# Nanobody variants against holo-[acyl-carrier-protein] synthase

The surface this nanobody covered on holo-[acyl-carrier-protein] synthase from Chlorobiaceae was mostly a stretch of beta strands. Hydrophobic and aromatic side chains lay there alongside an aspartate, with basic residues on nearby helices. All structures and binding effects described here were computed, and none was measured in an experiment.

Target sequence: MVNHCDIGVDIVDIRRIRKSFEKYGDSFLRRVLTEKEISYCKGKKDMMPSVAARFAAKEAISKAVGSGISGGFSWRSVEIDNDEHGKPFMRVLDRSLGIQDSSISLSLSHDGDYAVAFVQIEC

Starting nanobody: QLQLVESGGGLVQAGGSMRLSCAASRNISNYLMGWHRQAPGKQRELVAKIYGQVTGYADSVKGRFTISRDNTKNTVYLQMNSLKVEDTAVYYCAAVDPSSMTIYWGQGTQVTVSS

The two are predicted to dock like this:
């Protein structure tokens, strides 16, 4: 049993994400994002802040679990979704992680050229 | 409010080394810390970041720059080796507060690399 909450935070440069998308198109997005995430981001007037925030969220959860993004933790092990009020939350797709969706708190923000994500795993 | 103060900048010859310091006004052990730079006529770019023991670097500085932290001194460092003229910029310390999602910036320190 974990008695202490794990926390992860990350920051992503939206301009770098935009340049990668301009160069590689949808193949860049599919490496990291689920089809549901891509569909959501493409529904925005400018999808790049939303894309960057999801990259940051996946980095943040990988830090909270202590592995970082590597062969052991996949970009698609989790999916960011939105509740009925538009609040983002994280869905765990890889059940081998042993983490319940309900134990994860997610915050997303962007400020100017940067997107920030914060993840907390409840004890 | 968190205050960040950079130091250690100045003039250095190409191929040289320099260490920047960023002193924080309070405990930063749980903060995402980073160094950014802005060259004349260019947009500010991320150079290096650190959270816990996990680090990340811009491709242009990998292998030459090292970010580190001393949590007992509330200080973050950027060791810059094999400096190039294109590394000339104002270097800014940044901190992300995970509780408020606020990005805090220092005032910047000038690094000038001469040929």
């Amino acid at each position: 049993m974990v008695n202490h909450c794990d926390i992860g935070v990350d920051i992503v440069d939206i301009r770098r994400i935009r340049k990668s998308f301009e160069k590689y198109g949808d193949s860049f997005l599919r490496r990291v994002l689920t089809e549901k995430e891509i569909s959501y981001c493409k529904g925005k007037k400018d999808m790049m802040p939303s894309v960057a925030a999801r990259f940051a969220a996946k980095e943040a959860i990988s830090k909270a679990v202590g592995s970082g993004i590597s062969g052991g933790f996949s970009w698609r092990s989790v999916e960011i979704d939105n509740d009925e009020h538009g609040k983002p939350f994280m869905r765990v797709l890889d059940r081998s992680l042993g983490i319940q969706d309900s134990s994860i708190s997610l915050s997303l923000s962007h400020d100017g050229d940067y997107a920030v994500a914060f993840v907390q795993i409840e004890c | 409010q968190l205050q960040l103060v950079e130091s250690g900048g100045g003039l250095v010859q190409a191929g040289g080394s320099m260490r920047l310091s960023c002193a924080a006004s309070r405990n930063i052990s749980n903060y995402l810390m980073g160094w950014h730079r802005q060259a004349p006529g260019k947009q500010r770019e991320l150079v290096a970041k650190i959270y816990g023991q996990v680090t990340g670097y811009a491709d242009s500085v990998k292998g030459r720059f090292t970010i580190s932290r001393d949590n007992t001194k509330n200080t973050v460092y950027l060791q810059m080796n094999s400096l190039k003229v294109e590394d000339t910029a104002v270097y800014y310390c940044a901190a992300v507060d995970p509780s408020s999602m606020t990005i805090y910036w220092g005032q910047g320190t000038q690094v000038t690399v001469s040929s």

Numbering runs sequentially along each chain, without an antibody scheme. Target residues are marked as such, and all others belong to the nanobody.

At the start, CDR1 and CDR2 lay against the target strand from I7 to I11, with CDR2 also reaching target K63. CDR3 covered the strands around target S107 and F118, while the framework met target R15 and Y114. Each mutant was made from the best design so far, the incumbent, and compared with it.

1. Consider V to F at position 54, in CDR2, where valine touched only target K63. The mutation improved predicted binding and was carried forward. Phenylalanine kept that contact and extended onto the target loop of G66, S67 and G68, although V96 lost touch with target V116. Glycines leave the backbone exposed, which probably gave the flat ring a good surface to lie on.

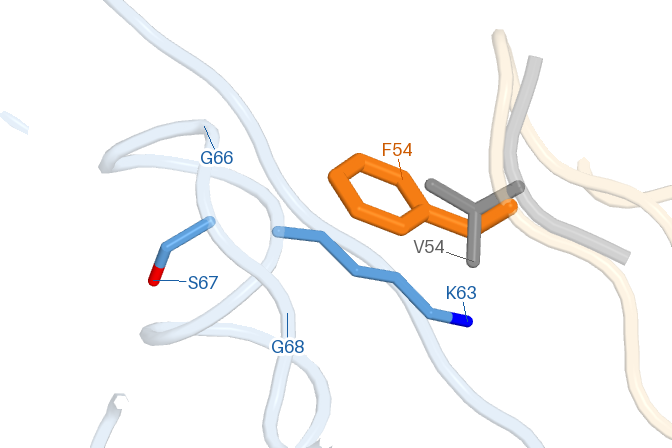
V to F at position 54, with the old side chain in gray, the new one in orange, and target K63, G66, S67 and G68 in blue. Each close-up shows one of several predicted models, with close polar atoms joined by dashes; some don't hold up in repeat predictions, and the text doesn't count them.

2. Y to F at position 51 removed the hydroxyl from a CDR2 tyrosine that rested on target I7, G8, V9 and K63 and hydrogen-bonded to the backbone of target I7. Basically, this pushed predicted binding upward, and the mutant became the incumbent. The ring kept its packing without the hydrogen bond, and N30 gained contact with target I7. Perhaps that bond had not repaid the cost of taking a hydroxyl out of water.

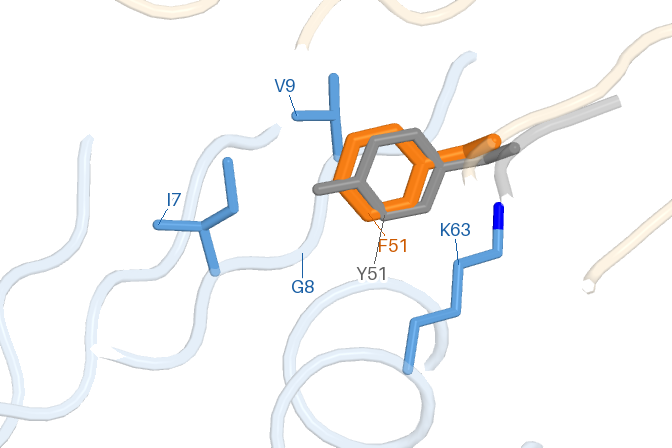
Y to F at position 51, beside target I7, G8, V9 and K63.

3. K to L at position 49 replaced a CDR2 lysine that formed a salt bridge with target D10 and a hydrogen bond to the backbone of target I11. Compared with the incumbent, the mutant was predicted to have far lower affinity, and it was dropped. It could not be placed reliably on the target. Leucine can make neither polar interaction, so it likely left the aspartate without a partner.

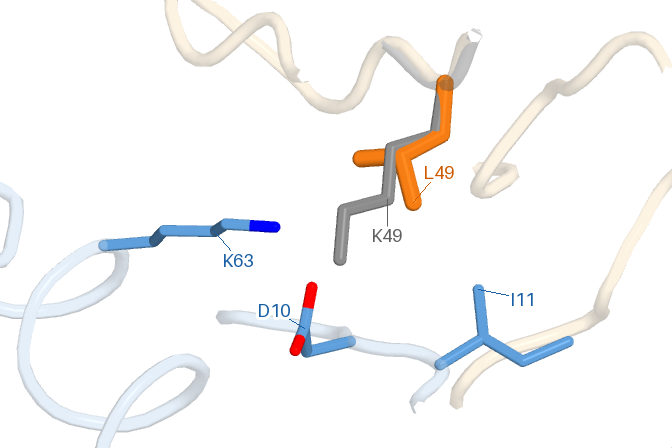
K to L at position 49, laid onto the incumbent's pose near target D10, I11 and K63.

4. This mutant combined F to Y at position 51 with F to D at position 54. The first ring had covered target I7 to V9, the second target G66 to G68, and both met target K63. Per the model, the pair appeared to compromise binding and was set aside. Tyrosine touched only target I7 and V9, and aspartate only target K63. Thinner packing was a plausible cause, though the blame could not be divided.

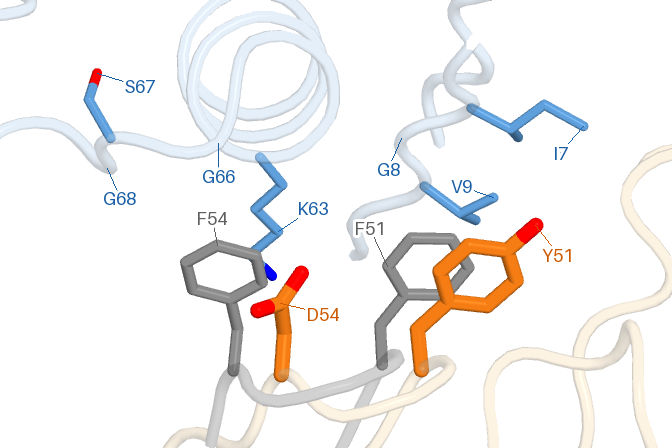
F to Y at position 51 and F to D at position 54, with target I7 to V9, K63 and G66 to G68.

5. Consider V to I at position 96 with P to K at position 98, both in CDR3. Valine had grazed target V9, I11 and V116, while proline sat against target V9 and F118. Predicted binding worsened greatly, and the incumbent stayed. No dependable bound arrangement emerged. Trading a rigid proline for a flexible, charged residue may have spoiled a hydrophobic contact, but crowding by isoleucine was also possible.

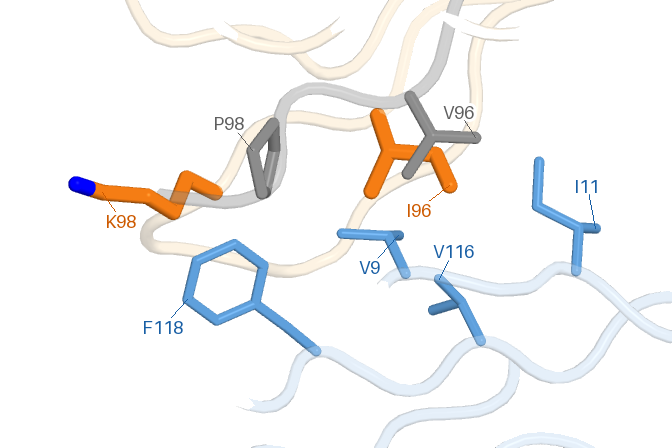
V to I at position 96 and P to K at position 98, near target V9, I11, V116 and F118.

6. L to Y at position 32 came with K to Y at position 49. The CDR1 leucine had lain across target V9, D10 and I11, where the lysine also made its polar bonds. Basically, the pair pushed predicted binding steeply downward and was discarded. The nanobody's placement became uncertain, plausibly because bulky rings crowded the strand just as the salt bridge was removed.

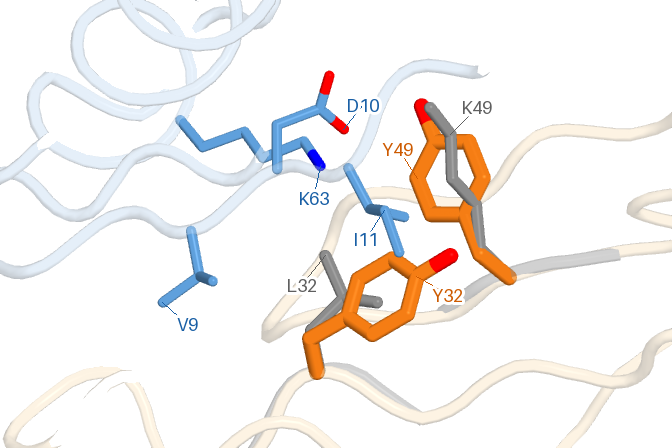
L to Y at position 32 and K to Y at position 49, laid onto the incumbent's pose by target V9, D10, I11 and K63.

7. F to L at position 54 exchanged the ring spanning target K63 and G66 to G68 for a smaller, branched side chain. Relative to the incumbent, it was predicted to reduce affinity and was not kept. Leucine reached only target K63 and G66. Elsewhere, H36 lost its hold on target Y114, and K49 sat near the like charge of target K63. Hydrophobicity alone seemed unable to replace the ring's breadth.

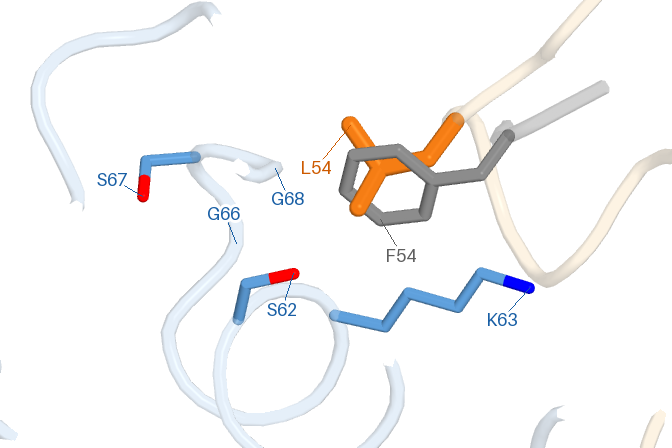
F to L at position 54, beside target S62, K63 and G66 to G68.

8. L to Y at position 32, this time alone, enlarged the residue lying on target V9, D10 and I11. Per the prediction, it appeared to compromise binding severely, and leucine stayed. The model found no convincing way to seat this mutant. Tyrosine was therefore enough to do the damage even with K49 present, probably because it did not fit.

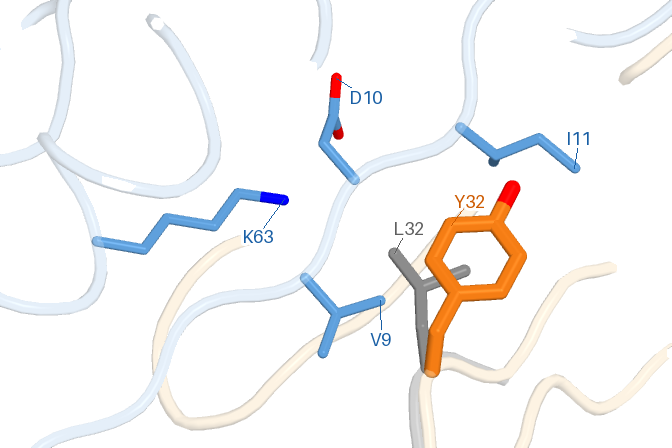
L to Y at position 32, laid onto the incumbent's pose by target V9, D10, I11 and K63.

9. Consider M to L at position 101, where a CDR3 methionine bridged target S107 to S109 and V116 to F118. Predicted binding improved, making this the new incumbent. Leucine covered the same patch apart from target A117, and V96 settled against target V9 and V116. Being less flexible than methionine, leucine may have given up less freedom on binding.

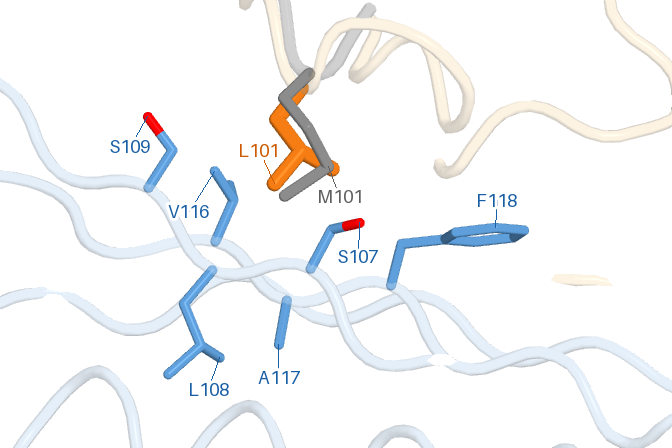
M to L at position 101, against target S107 to S109 and V116 to F118.

10. S to R at position 99 lengthened a CDR3 residue that had no lasting contact with the target. Basically, predicted binding went nowhere, and the incumbent remained. Arginine found no stable partner either, and Q53 lost a hydrogen bond to the backbone of target G66. The new side chain presumably stayed in solvent.

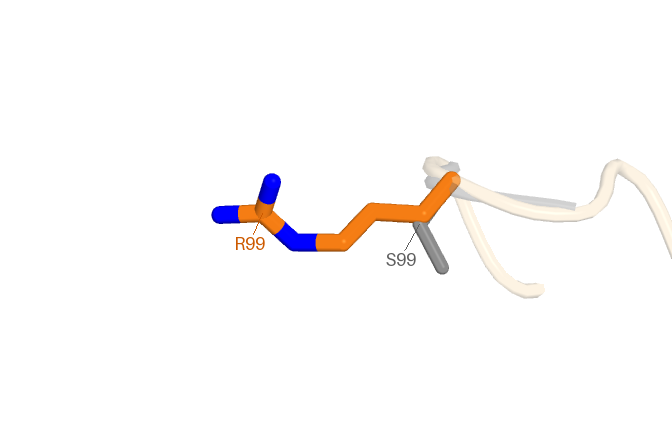
S to R at position 99, with no target residue close enough to draw.

11. K to R at position 49 kept the positive charge on the residue that bonded to target D10 and I11. Compared with the incumbent, it was predicted to reduce affinity sharply and was rejected. Arginine still formed the salt bridge, but it lost the backbone hydrogen bond and came near the positive charge of target K63. The site apparently depended on lysine's shape as well as its charge.

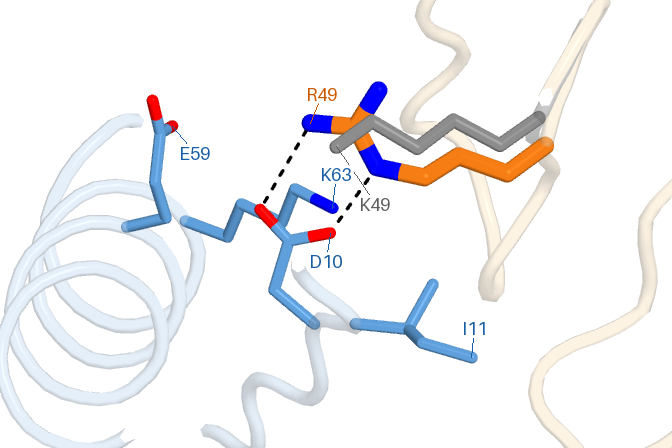
K to R at position 49, among target D10, I11, E59 and K63.

12. D to E at position 97 was paired with S to R at position 99, changing CDR3 residues that made no consistent target contact. Per the model, the pair appeared to boost binding, and both were carried forward. Arginine now lay on target F118 and hydrogen-bonded to target Q120, although I103 and W105 lost their packing on the target. Glutamate found no partner there. Since arginine alone had been neutral, E97 may have helped indirectly by adjusting the loop.

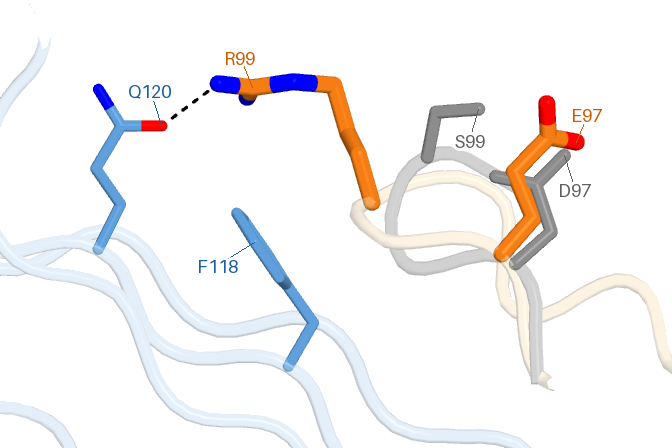
D to E at position 97 and S to R at position 99, with target F118 and Q120.

13. Consider Y to H at position 57, a CDR2 site with no persistent target contact. The mutation left predicted binding about where it was and was not adopted. Histidine also stayed clear of the target, which likely explained the indifference.

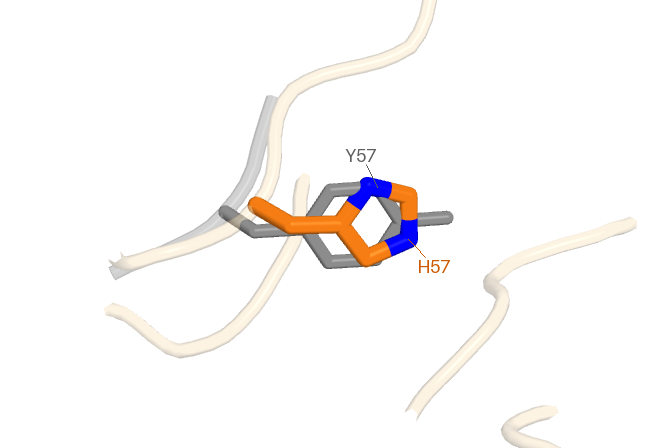
Y to H at position 57, with no target residue near enough to show.

14. R to I at position 99 replaced the arginine that met target F118 and Q120. Basically, predicted binding held level, and arginine stayed. Isoleucine kept the packing on target F118 without the hydrogen bond to target Q120, suggesting that a nonpolar contact could serve about as well here.

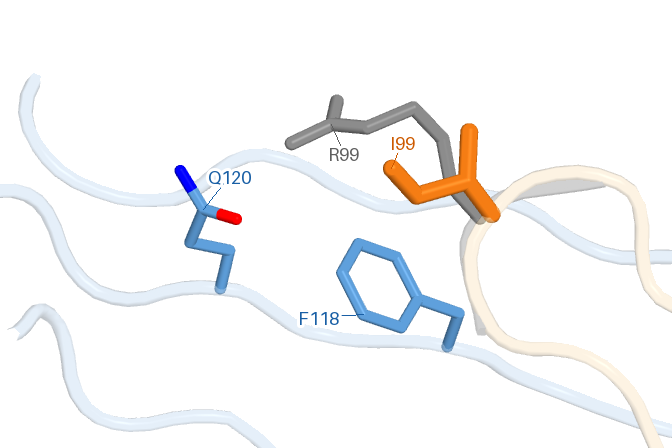
R to I at position 99, beside target F118 and Q120.

15. F to D at position 54, now on its own, put a short acid in place of the ring on target K63 and G66 to G68. Against the incumbent, it was predicted to reduce affinity greatly and was dropped. Aspartate touched only target K63. Any attraction to that lysine seemed too little to offset losing the loop contacts.

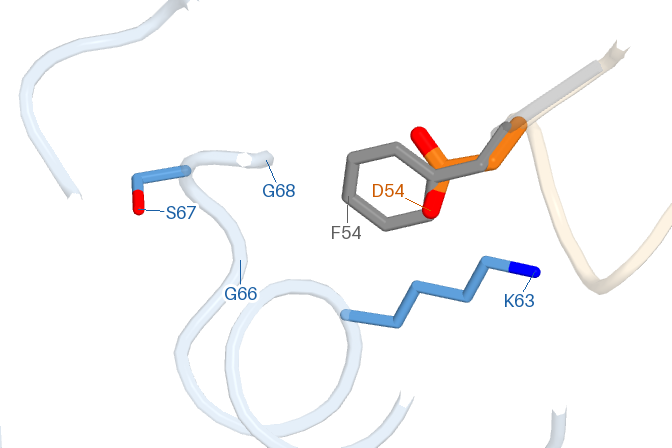
F to D at position 54, with target K63 and G66 to G68.

16. F to Y at position 51 and R to S at position 99 restored starting residues. Phenylalanine had covered target I7 to V9 and K63, and arginine had engaged target F118 and Q120. Per the prediction, the pair appeared to compromise binding badly, and neither was kept. Tyrosine regained its hydrogen bond to the backbone of target I7, while serine only brushed target F118. The cost of burying a hydroxyl may have compounded the lost CDR3 contacts.

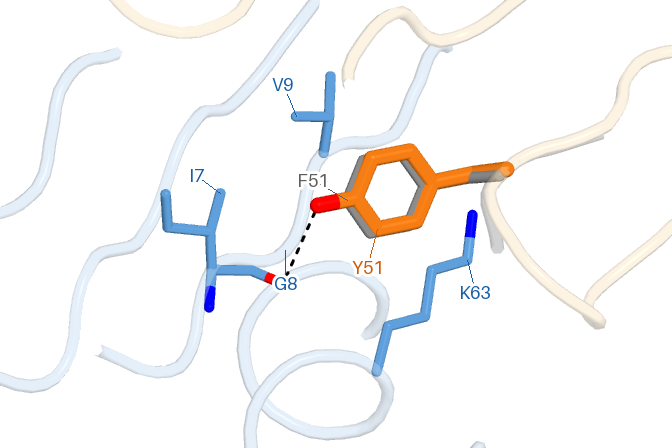
F to Y at position 51, beside target I7, G8, V9 and K63.

17. Consider L to V at position 32, which shortened the side chain on target V9, D10 and I11. Predicted binding worsened, so leucine remained. Valine touched the same residues, and K49 came close to the like charge of target K63. A looser fit was possible, but the contacts did not clearly explain the loss.

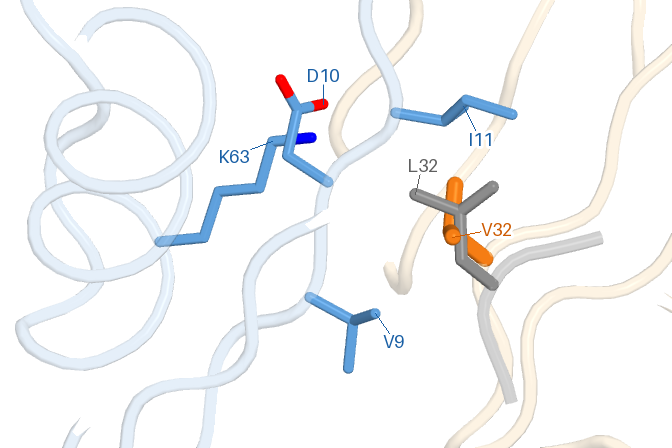
L to V at position 32, near target V9, D10, I11 and K63.

18. F to Q at position 54 substituted a neutral, polar side chain for the ring on target K63 and G66 to G68. Basically, this pushed predicted binding downward, and the incumbent stood. Glutamine retained only target K63. Like the other nonaromatic residues tried here, it probably suffered from covering too little of the loop.

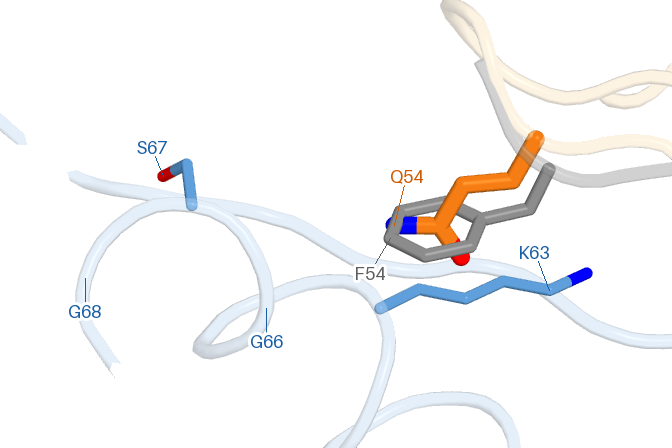
F to Q at position 54, with target K63 and G66 to G68.

19. K to P at position 49 and F to L at position 51 replaced the lysine bonded to target D10 and I11 and the ring on target I7 to V9 and K63. Compared with the incumbent, the mutant was predicted to have much lower affinity and was discarded. No trustworthy bound structure emerged. Losing lysine could have sufficed, though backbone strain from proline or the missing ring may have contributed.

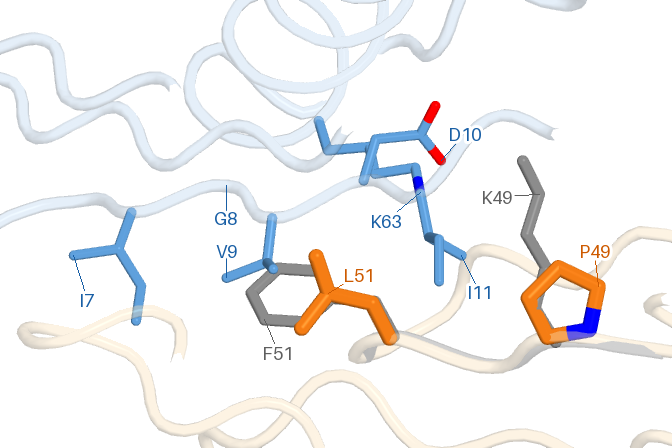
K to P at position 49 and F to L at position 51, laid onto the incumbent's pose by target I7 to I11 and K63.

The best design overall was mutant 12, whose predicted binding was far better than the start's and whose interface was modelled with confidence. It carried Y to F at position 51, V to F at position 54, D to E at position 97, S to R at position 99 and M to L at position 101.

Final nanobody: QLQLVESGGGLVQAGGSMRLSCAASRNISNYLMGWHRQAPGKQRELVAKIFGQFTGYADSVKGRFTISRDNTKNTVYLQMNSLKVEDTAVYYCAAVEPRSLTIYWGQGTQVTVSS

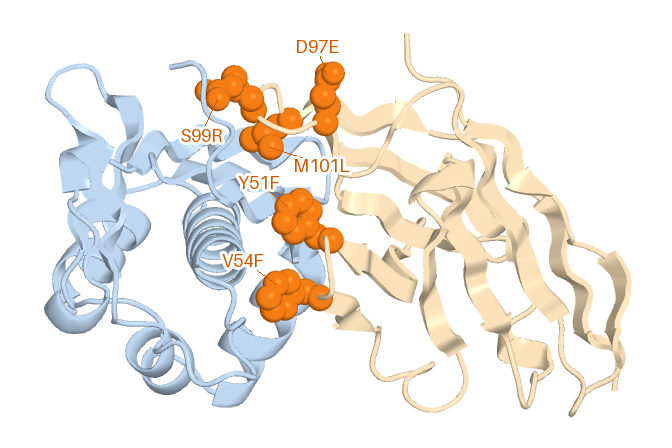
The whole final complex, with the target in pale blue, the nanobody in pale orange and the side chains that differ from the start as orange spheres.

For this target, the predictions favored a precise polar anchor surrounded by close-fitting hydrophobic side chains. The anchor was lysine at position 49, paired with target D10 and the backbone of target I11. Leucine at position 32 suited the same strand. Phenylalanine was preferred both at position 51, over target I7 to V9, and at position 54, across target K63 and the loop from G66 to G68.

In CDR3, the predictions favored leucine at position 101, spanning the target strands around L108 and F118. With glutamate at position 97, either arginine or isoleucine at position 99 could rest on target F118. Framework residues H36, Q43, R44 and L46 completed the interface at target R15 and Y114, but were never varied.

The changes to avoid, by these predictions, were replacing K49, even with arginine; putting bulky tyrosine or shorter valine at position 32; restoring the hydroxyl at position 51; and giving up the ring at position 54, especially for an acid. Isoleucine at position 96 together with lysine at position 98 was also strongly disfavored, though neither was tried alone.